# Fitting a minibinder to the helical surface of aq_1421

A protein surface that mixes oily side chains with charged ones makes competing demands on a binder. Covering the oily parts releases water, which is favorable, but burying a polar group without a partner is costly. This is the problem posed by aq_1421, a putative sulfur carrier protein from Aquifex aeolicus, where leucines, isoleucines and aromatic rings share a mostly helical site with serines, histidines and charged residues.

Target sequence: MENVKEDRTLDLSGLSCPLPVVMTSETMRKMEEGQVLKVISTDPGFERDIWSWAKQSGNILLKVEKEDGKTIAYIKKASEAHEPSLWYWIKFHSLGVKLHIRQFCIQINPFVKKPTHFITFSAISEGTRAEKELKKLGEKDAVLIPIPDEIDPRCGVVLAVHGEKKAREIYEKLKDMDIAVEAIYEKKGKEYERVYP

The starting minibinder, 93 residues long: GESLAEKLRRLRRRLQEILKSDDMEEELLEAVEEYEDEFEELYAIPELREFIELAKEAFDLFFYNGFYRNAIKDVIHVVTELELYAEEEEEKR

Predicted starting complex, target first:
């Protein structure tokens, strides 16, 4: 691994998912081909998020270091990079707020069965696609909500389902539709345990 | 004076400090009230209206049910997006 010389430094310590990636993306949009951005983050999900962002945008993740609870990423602006627009991020956060409200409403409603199983996805887009397809099929027993931090500190969504049998049925149905489902987690008190596959 | 983007950045940093405070309820309410004019200015922009309405709905839900940490975290995310919007609009001038 070679020594990397950055052109700009962005310290995003204290900001949580997805903000470190959002601010990295907006800064990189303004940088010239070949320039290197050093990003400092204390968010536990940042390494995975920045790797995914670099791959999607076509920018080059040169190096990731970890030091004293910080993750430091060095990203090189590629010649044909395409960073998401600000409107993409506004829509992303709008979805996040809507799902956060939905999750809270489920939690406080005494007349609703609480979810016990949570289906995870490889990407948020797979989760929103899953909800859309299940709605077309008349499925009423799966609800899209934000991924619990205890499952994964990354930004993401899950389908919340009551009952393991129902969760497995939905998981296999989605898999048959070529939707990139990952796993099913079961809530056990304050913890979540992967139970399928 | 201070540009809209600079005001929103200052608010974001203030909210990050409030997360460390023992008086989150009072400090959060004071911060949001202080920046009411800035939120009204942004609300007048049609493209941002739905986003700001959602943010207000979430704030009311969490704040008035005593979930101050959740309210602050949501507001930080919303303010950051508005900061970036204001910054981009200022660069077009």
């Amino acid at each position: 691994m070679e020594n990397v010389k950055e052109d700009r430094t962005l310290d995003l310590s204290g900001l949580s998912c997805p903000l470190p990636v959002v601010m990295t993306s907006e800064t990189m949009r303004k940088m010239e081909e070949g320039q290197v951005l050093k990003v400092i983050s204390t968010d536990p999900g940042f390494e995975r998020d920045i790797w995914s962002w670099a791959k999607q945008s076509g920018n080059i993740l040169l190096k990731v270091e970890k030091e004293d609870g910080k993750t430091i990423a060095y990203i090189k602006k590629a010649s044909e990079a395409h960073e998401p627009s600000l409107w993409y991020w506004i829509k992303f956060h709008s979805l996040g707020v809507k799902l956060h409200i939905r999750q809270f409403c489920i939690q406080i409603n005494p007349f609703v069965k609480k979810p016990t199983h949570f289906i995870t996805f490889s990407a948020i887009s797979e989760g929103t696609r899953a909800e859309k397809e299940l709605k077309k099929l008349g499925e009423k027993d799966a609800v899209l909500i934000p991924i619990p931090d205890e499952i994964d500190p990354r930004c993401g969504v899950v389908l919340a389902v009551h009952g393991e049998k129902k969760a497995r049925e939905i998981y296999e149905k989605l898999k048959d539709m070529d939707i990139a489902v990952e796993a099913i987690y079961e809530k056990k008190g304050k913890e979540y345990e992967r139970v399928y596959p | 004076g201070e540009s809209l983007a600079e005001k929103l950045r200052r608010l974001r940093r203030r909210l990050q400090e409030i997360l460390k405070s023992d008086d989150m309820e009072e400090e959060l309410l004071e911060a949001v009230e202080e920046y009411e004019d800035e939120f009204e200015e942004l609300y007048a922009i049609p493209e941002l209206r739905e986003f700001i309405e959602l943010a207000k709905e979430a704030f009311d839900l969490f704040f008035y049910n005593g979930f101050y940490r959740n309210a602050i975290k949501d507001v930080i995310h919303v303010v950051t997006e508005l900061e970036l919007y204001a910054e981009e609009e200022e660069e077009k001038r």

Each design makes one replacement in the best design so far. All structures and effects on binding come from computer predictions, not measurements.

## Where helix 4 meets the target's H93

The thing to know about E81F is that it is predicted to strengthen the interaction with the target. The original glutamate, on binder helix 4, lies against the target's W89, I90 and H93 and forms a hydrogen bond with that histidine. Phenylalanine gives up the bond, keeps those neighbors and also reaches the target's L19 and V22. A large nonpolar ring probably suits this hydrophobic cluster better than a carboxylate does.

Elsewhere, binder E87 gains a salt bridge to target K30, while binder F62 and D74 lose touch with target H100, and binder Y85 with target L86. E81F is carried forward.

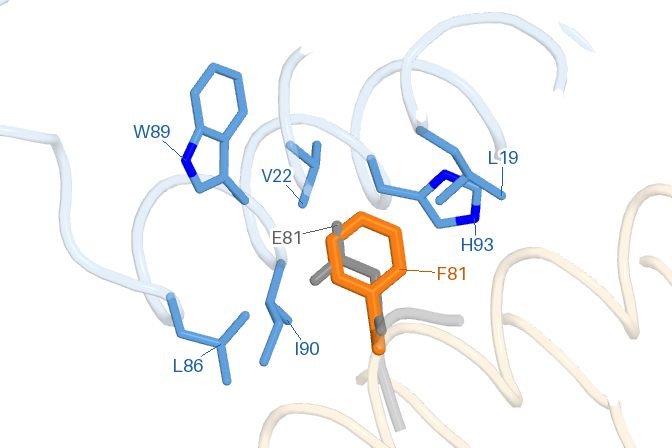
E81F among target L19, V22, W89, I90 and H93, with the old side chain in gray, the new one in orange and target residues in blue. Here and below, any dashes link polar atoms that lie close in one sampled model; the text follows the consensus of the predictions, so the two can differ.

## Side chains near the target's charges

After L54E, the binder is expected to lose affinity relative to the best design so far. Leucine, on helix 3, rests against the target's S94, V97 and K98. Glutamate offers only a hydrogen bond to S94, and binder E57 also parts from target I101. The new bond seems a poor trade for the leucine's nonpolar contact, so L54 stays.

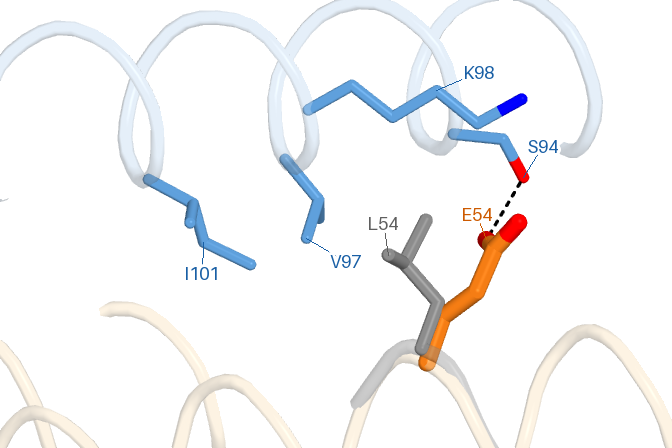
L54E beside target S94, V97, K98 and I101.

If you make E88R in this binder, predicted binding goes down. On helix 4, E88 forms a salt bridge with target R29 but sits near the like charge of target E26. Arginine reverses the arrangement, pairing with E26 while lying against the target's R29 and L86. One repulsion thus replaces another, and the binder even gains contacts, including a salt bridge from its E91 to target R29. These changes do not clearly explain the loss. E88 stays.

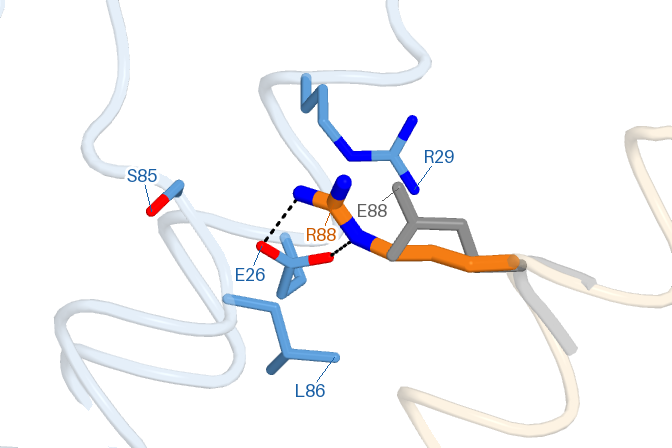
E88R beside target E26, R29 and L86.

## Around the target's F104 and W87

The F62Y replacement slightly enhances predicted affinity. Both rings touch target F104 from helix 3, and tyrosine's hydroxyl makes no new bond to the target, so the contacts leave this small gain unexplained. F62Y joins E81F in the best design so far.

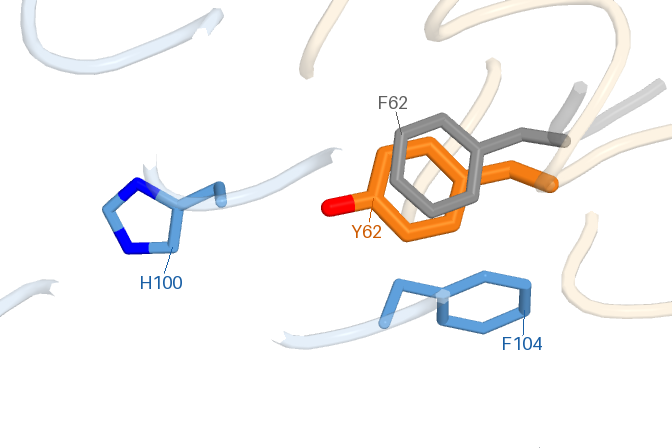
F62Y with target H100 and F104.

E47Y is predicted to leave the binder about as potent as the best design so far. The helix 3 glutamate leans on target W87, whereas tyrosine only grazes it: placing aromatic residues near each other does not guarantee that they stack. Binder Q16 and H77 gain hydrogen bonds to the target's backbone, and binder E50 loses its salt bridge to target K98, changes that may offset each other. The replacement is not kept.

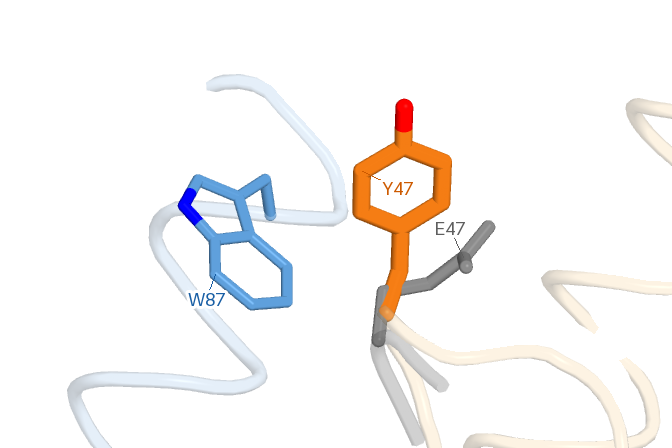
E47Y next to target W87.

What matters about F67L is that it leaves the modelled interaction essentially unchanged. From this binder loop, leucine reaches target F104 as phenylalanine does, suggesting that the contact does not need a ring. Binder Y62 loses its own contact with F104 at no evident cost. With nothing gained, F67 remains.

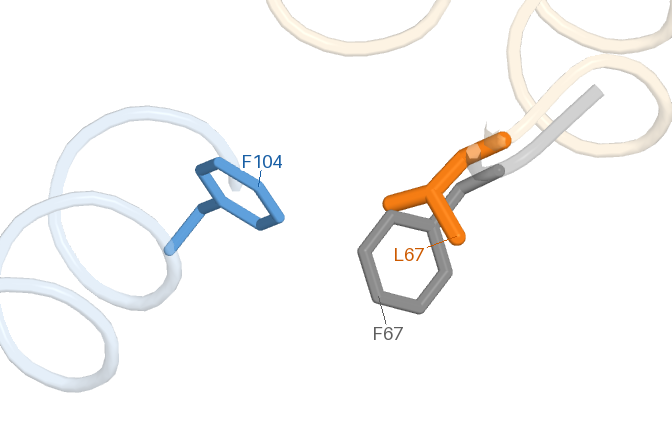
F67L next to target F104.

## The target's stretch from S13 to L19

After Q16K, the binder's computed affinity is on a par with that of the best design so far. Glutamine, on helix 1, sits against target L15, while lysine merely brushes the target's S13 and L15. Binder H77 shifts its hydrogen bond to the backbone of target S16, and binder L84 takes over from T80 in touching target M23. The rearrangement has little net effect, and Q16 is retained.

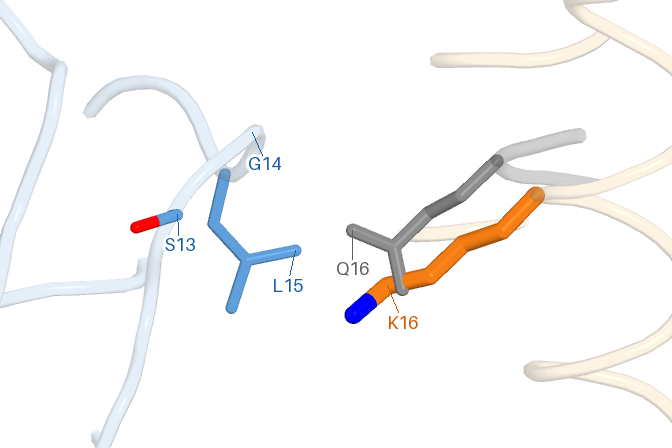
Q16K near target S13, G14 and L15.

If you make H77S, predicted binding goes up slightly. The helix 4 histidine forms hydrogen bonds with target S16 and the backbone of target C17, and touches the target's L19 and H93. Serine keeps only the L19 contact. Lost contacts alone cannot explain an improvement, though the bulkier histidine may cost more to accommodate than its bonds repay. H77S is carried forward with E81F and F62Y.

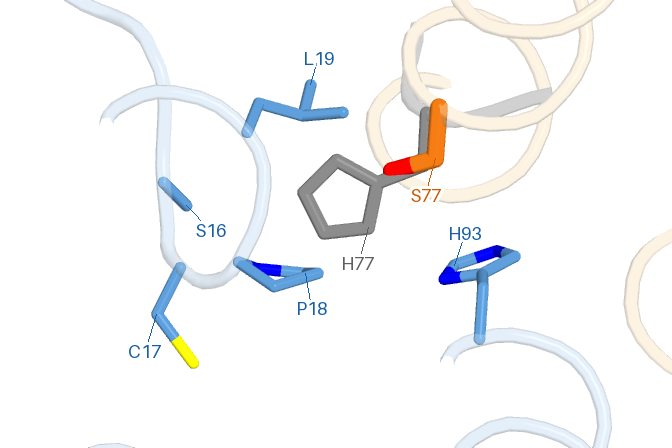
H77S with target S16, C17, L19 and H93.

## Helix 3 along the target's I101

The E57V replacement reduces predicted affinity. Glutamate and valine both touch target I101, and no other contact changes, so the cause is unclear. One possibility is that valine, which branches close to the backbone, is less comfortable in a helix. E57 stays.

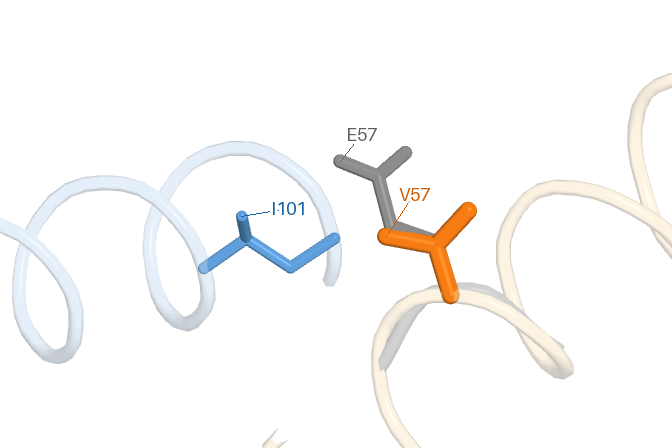
E57V against target I101.

With L61I, the binder is expected to be about as potent as the best design so far. Either isomer lies against the target's I101 and F104, suggesting some freedom in the shape of this hydrophobic side chain. Binder E57 loses contact with I101 without an apparent penalty. The replacement is not adopted.

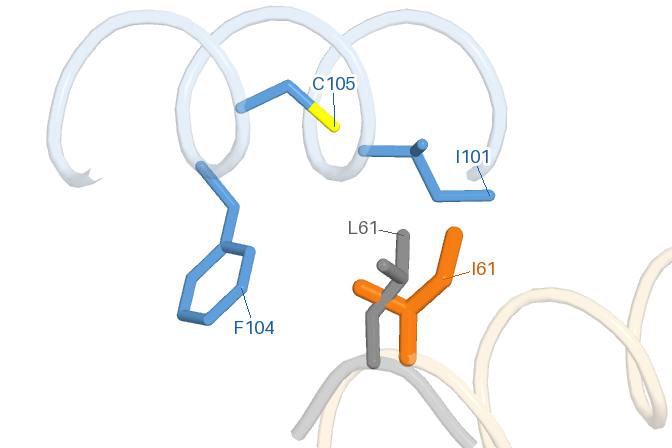
L61I with target I101, F104 and C105.

The thing to know about L61H is that it weakens the modelled interaction. Histidine still reaches target I101 and F104, but brings a polar ring to a nonpolar surface. Binder E57 and A58 lose contact with I101, and binder Y62 with F104, although binder D74 gains a hydrogen bond to target H93. Since isoleucine is tolerated here, histidine's polarity or flat shape is the likely trouble. L61 stays.

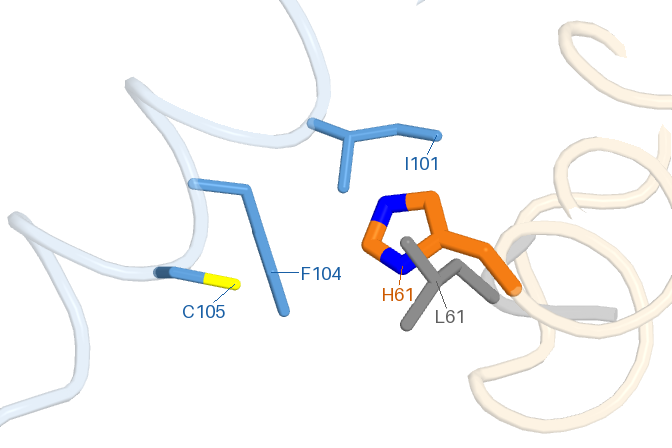
L61H with target I101, F104 and C105.

## The binding face of helix 4

After E88R, now made in a binder that also carries F62Y and H77S, predicted affinity is level with the best design so far. Arginine again trades the salt bridge to target R29 for one to target E26, while lying against the target's R29 and L86. Binder E91 again pairs with R29, and this time binder L61 touches target C105. The contacts do not settle why the earlier penalty disappears, but reversing the charge helps in neither setting, and E88 remains.

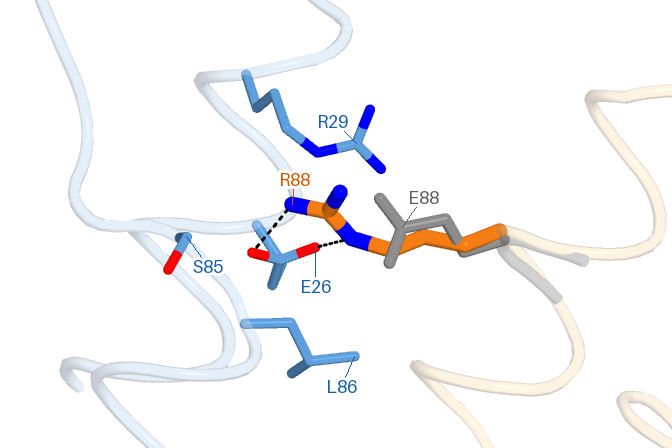
E88R with target E26, R29, S85 and L86.

If you make F81L, predicted binding drops sharply. Leucine still touches the target's W89, I90 and H93 but no longer reaches its L19 and V22. New contacts from binder S77 to target H93 and from binder L84 to target M23 do not compensate. Glutamate also misses L19 and V22, which suggests that being hydrophobic is not enough and that the side chain must span the cluster. F81 stays.

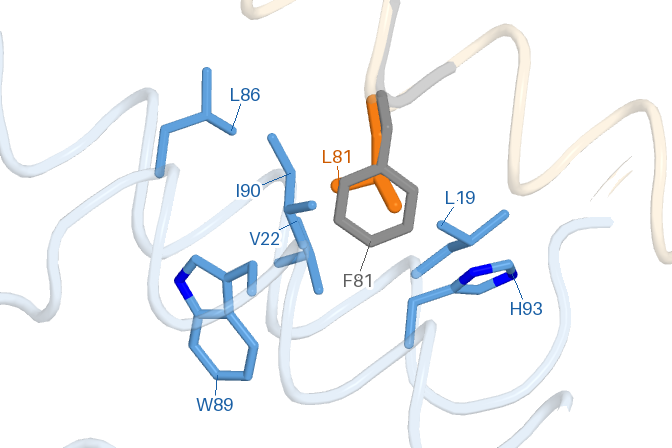
F81L among target L19, V22, W89, I90 and H93.

The T80V replacement is roughly neutral for predicted affinity. Valine swaps threonine's hydroxyl for a methyl group, and both residues touch the target's L19 and M23. Their shared shape may matter more here than their polarity. T80 is retained.

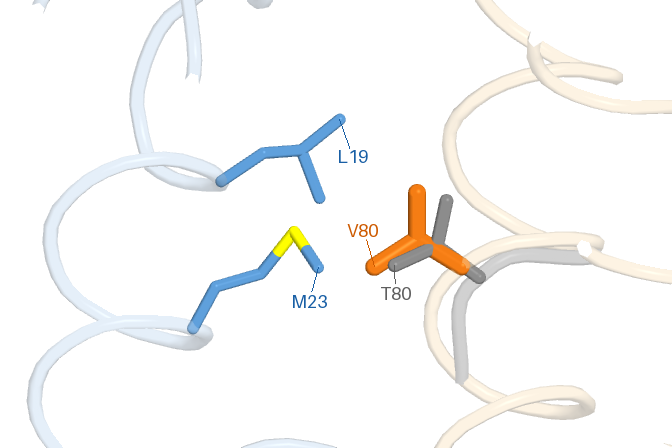
T80V against target L19 and M23.

## What this target wants from a binder

The best design overall carries E81F, F62Y and H77S. It is predicted to bind far better than the starting design, and its interface is modelled with confidence.

Final sequence: GESLAEKLRRLRRRLQEILKSDDMEEELLEAVEEYEDEFEELYAIPELREFIELAKEAFDLYFYNGFYRNAIKDVISVVTFLELYAEEEEEKR

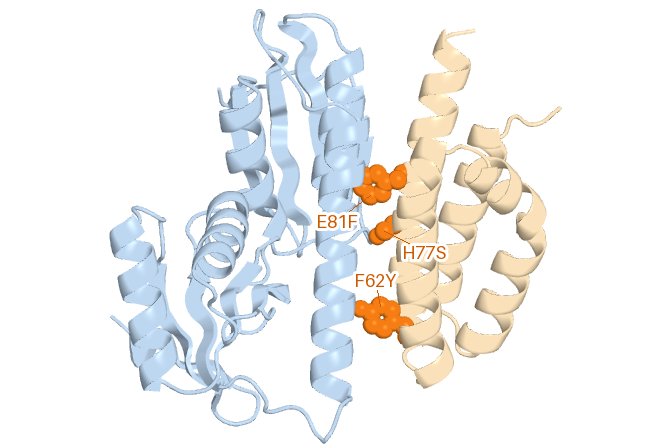
The final complex, with the target in pale blue, the binder in pale orange and the side chains changed by E81F, F62Y and H77S as orange spheres.

Above all, the predictions favor a large hydrophobic ring at binder position 81, reaching from the target's L19 and V22 across to its W89, I90 and H93. On helix 3, they favor leucine at 54, against target S94 and K98, and leucine or isoleucine at 61, against target I101 and F104. Tyrosine at 62 and a small serine at 77 bring slight predicted gains, while positions 16, 47, 67 and 80 tolerate the alternatives tried.

Around this core, binder glutamates meet the target's positive charges: E50 pairs with K98, E88 with R29, and E87 and E91 with K30. Of these, only E88 is tested directly, and arginine there is at best neutral.

The predictions argue against leucine or glutamate at binder position 81, glutamate at 54, histidine at 61 and valine at 57. At this site they appear to reward a well-fitted nonpolar surface more than extra hydrogen bonds.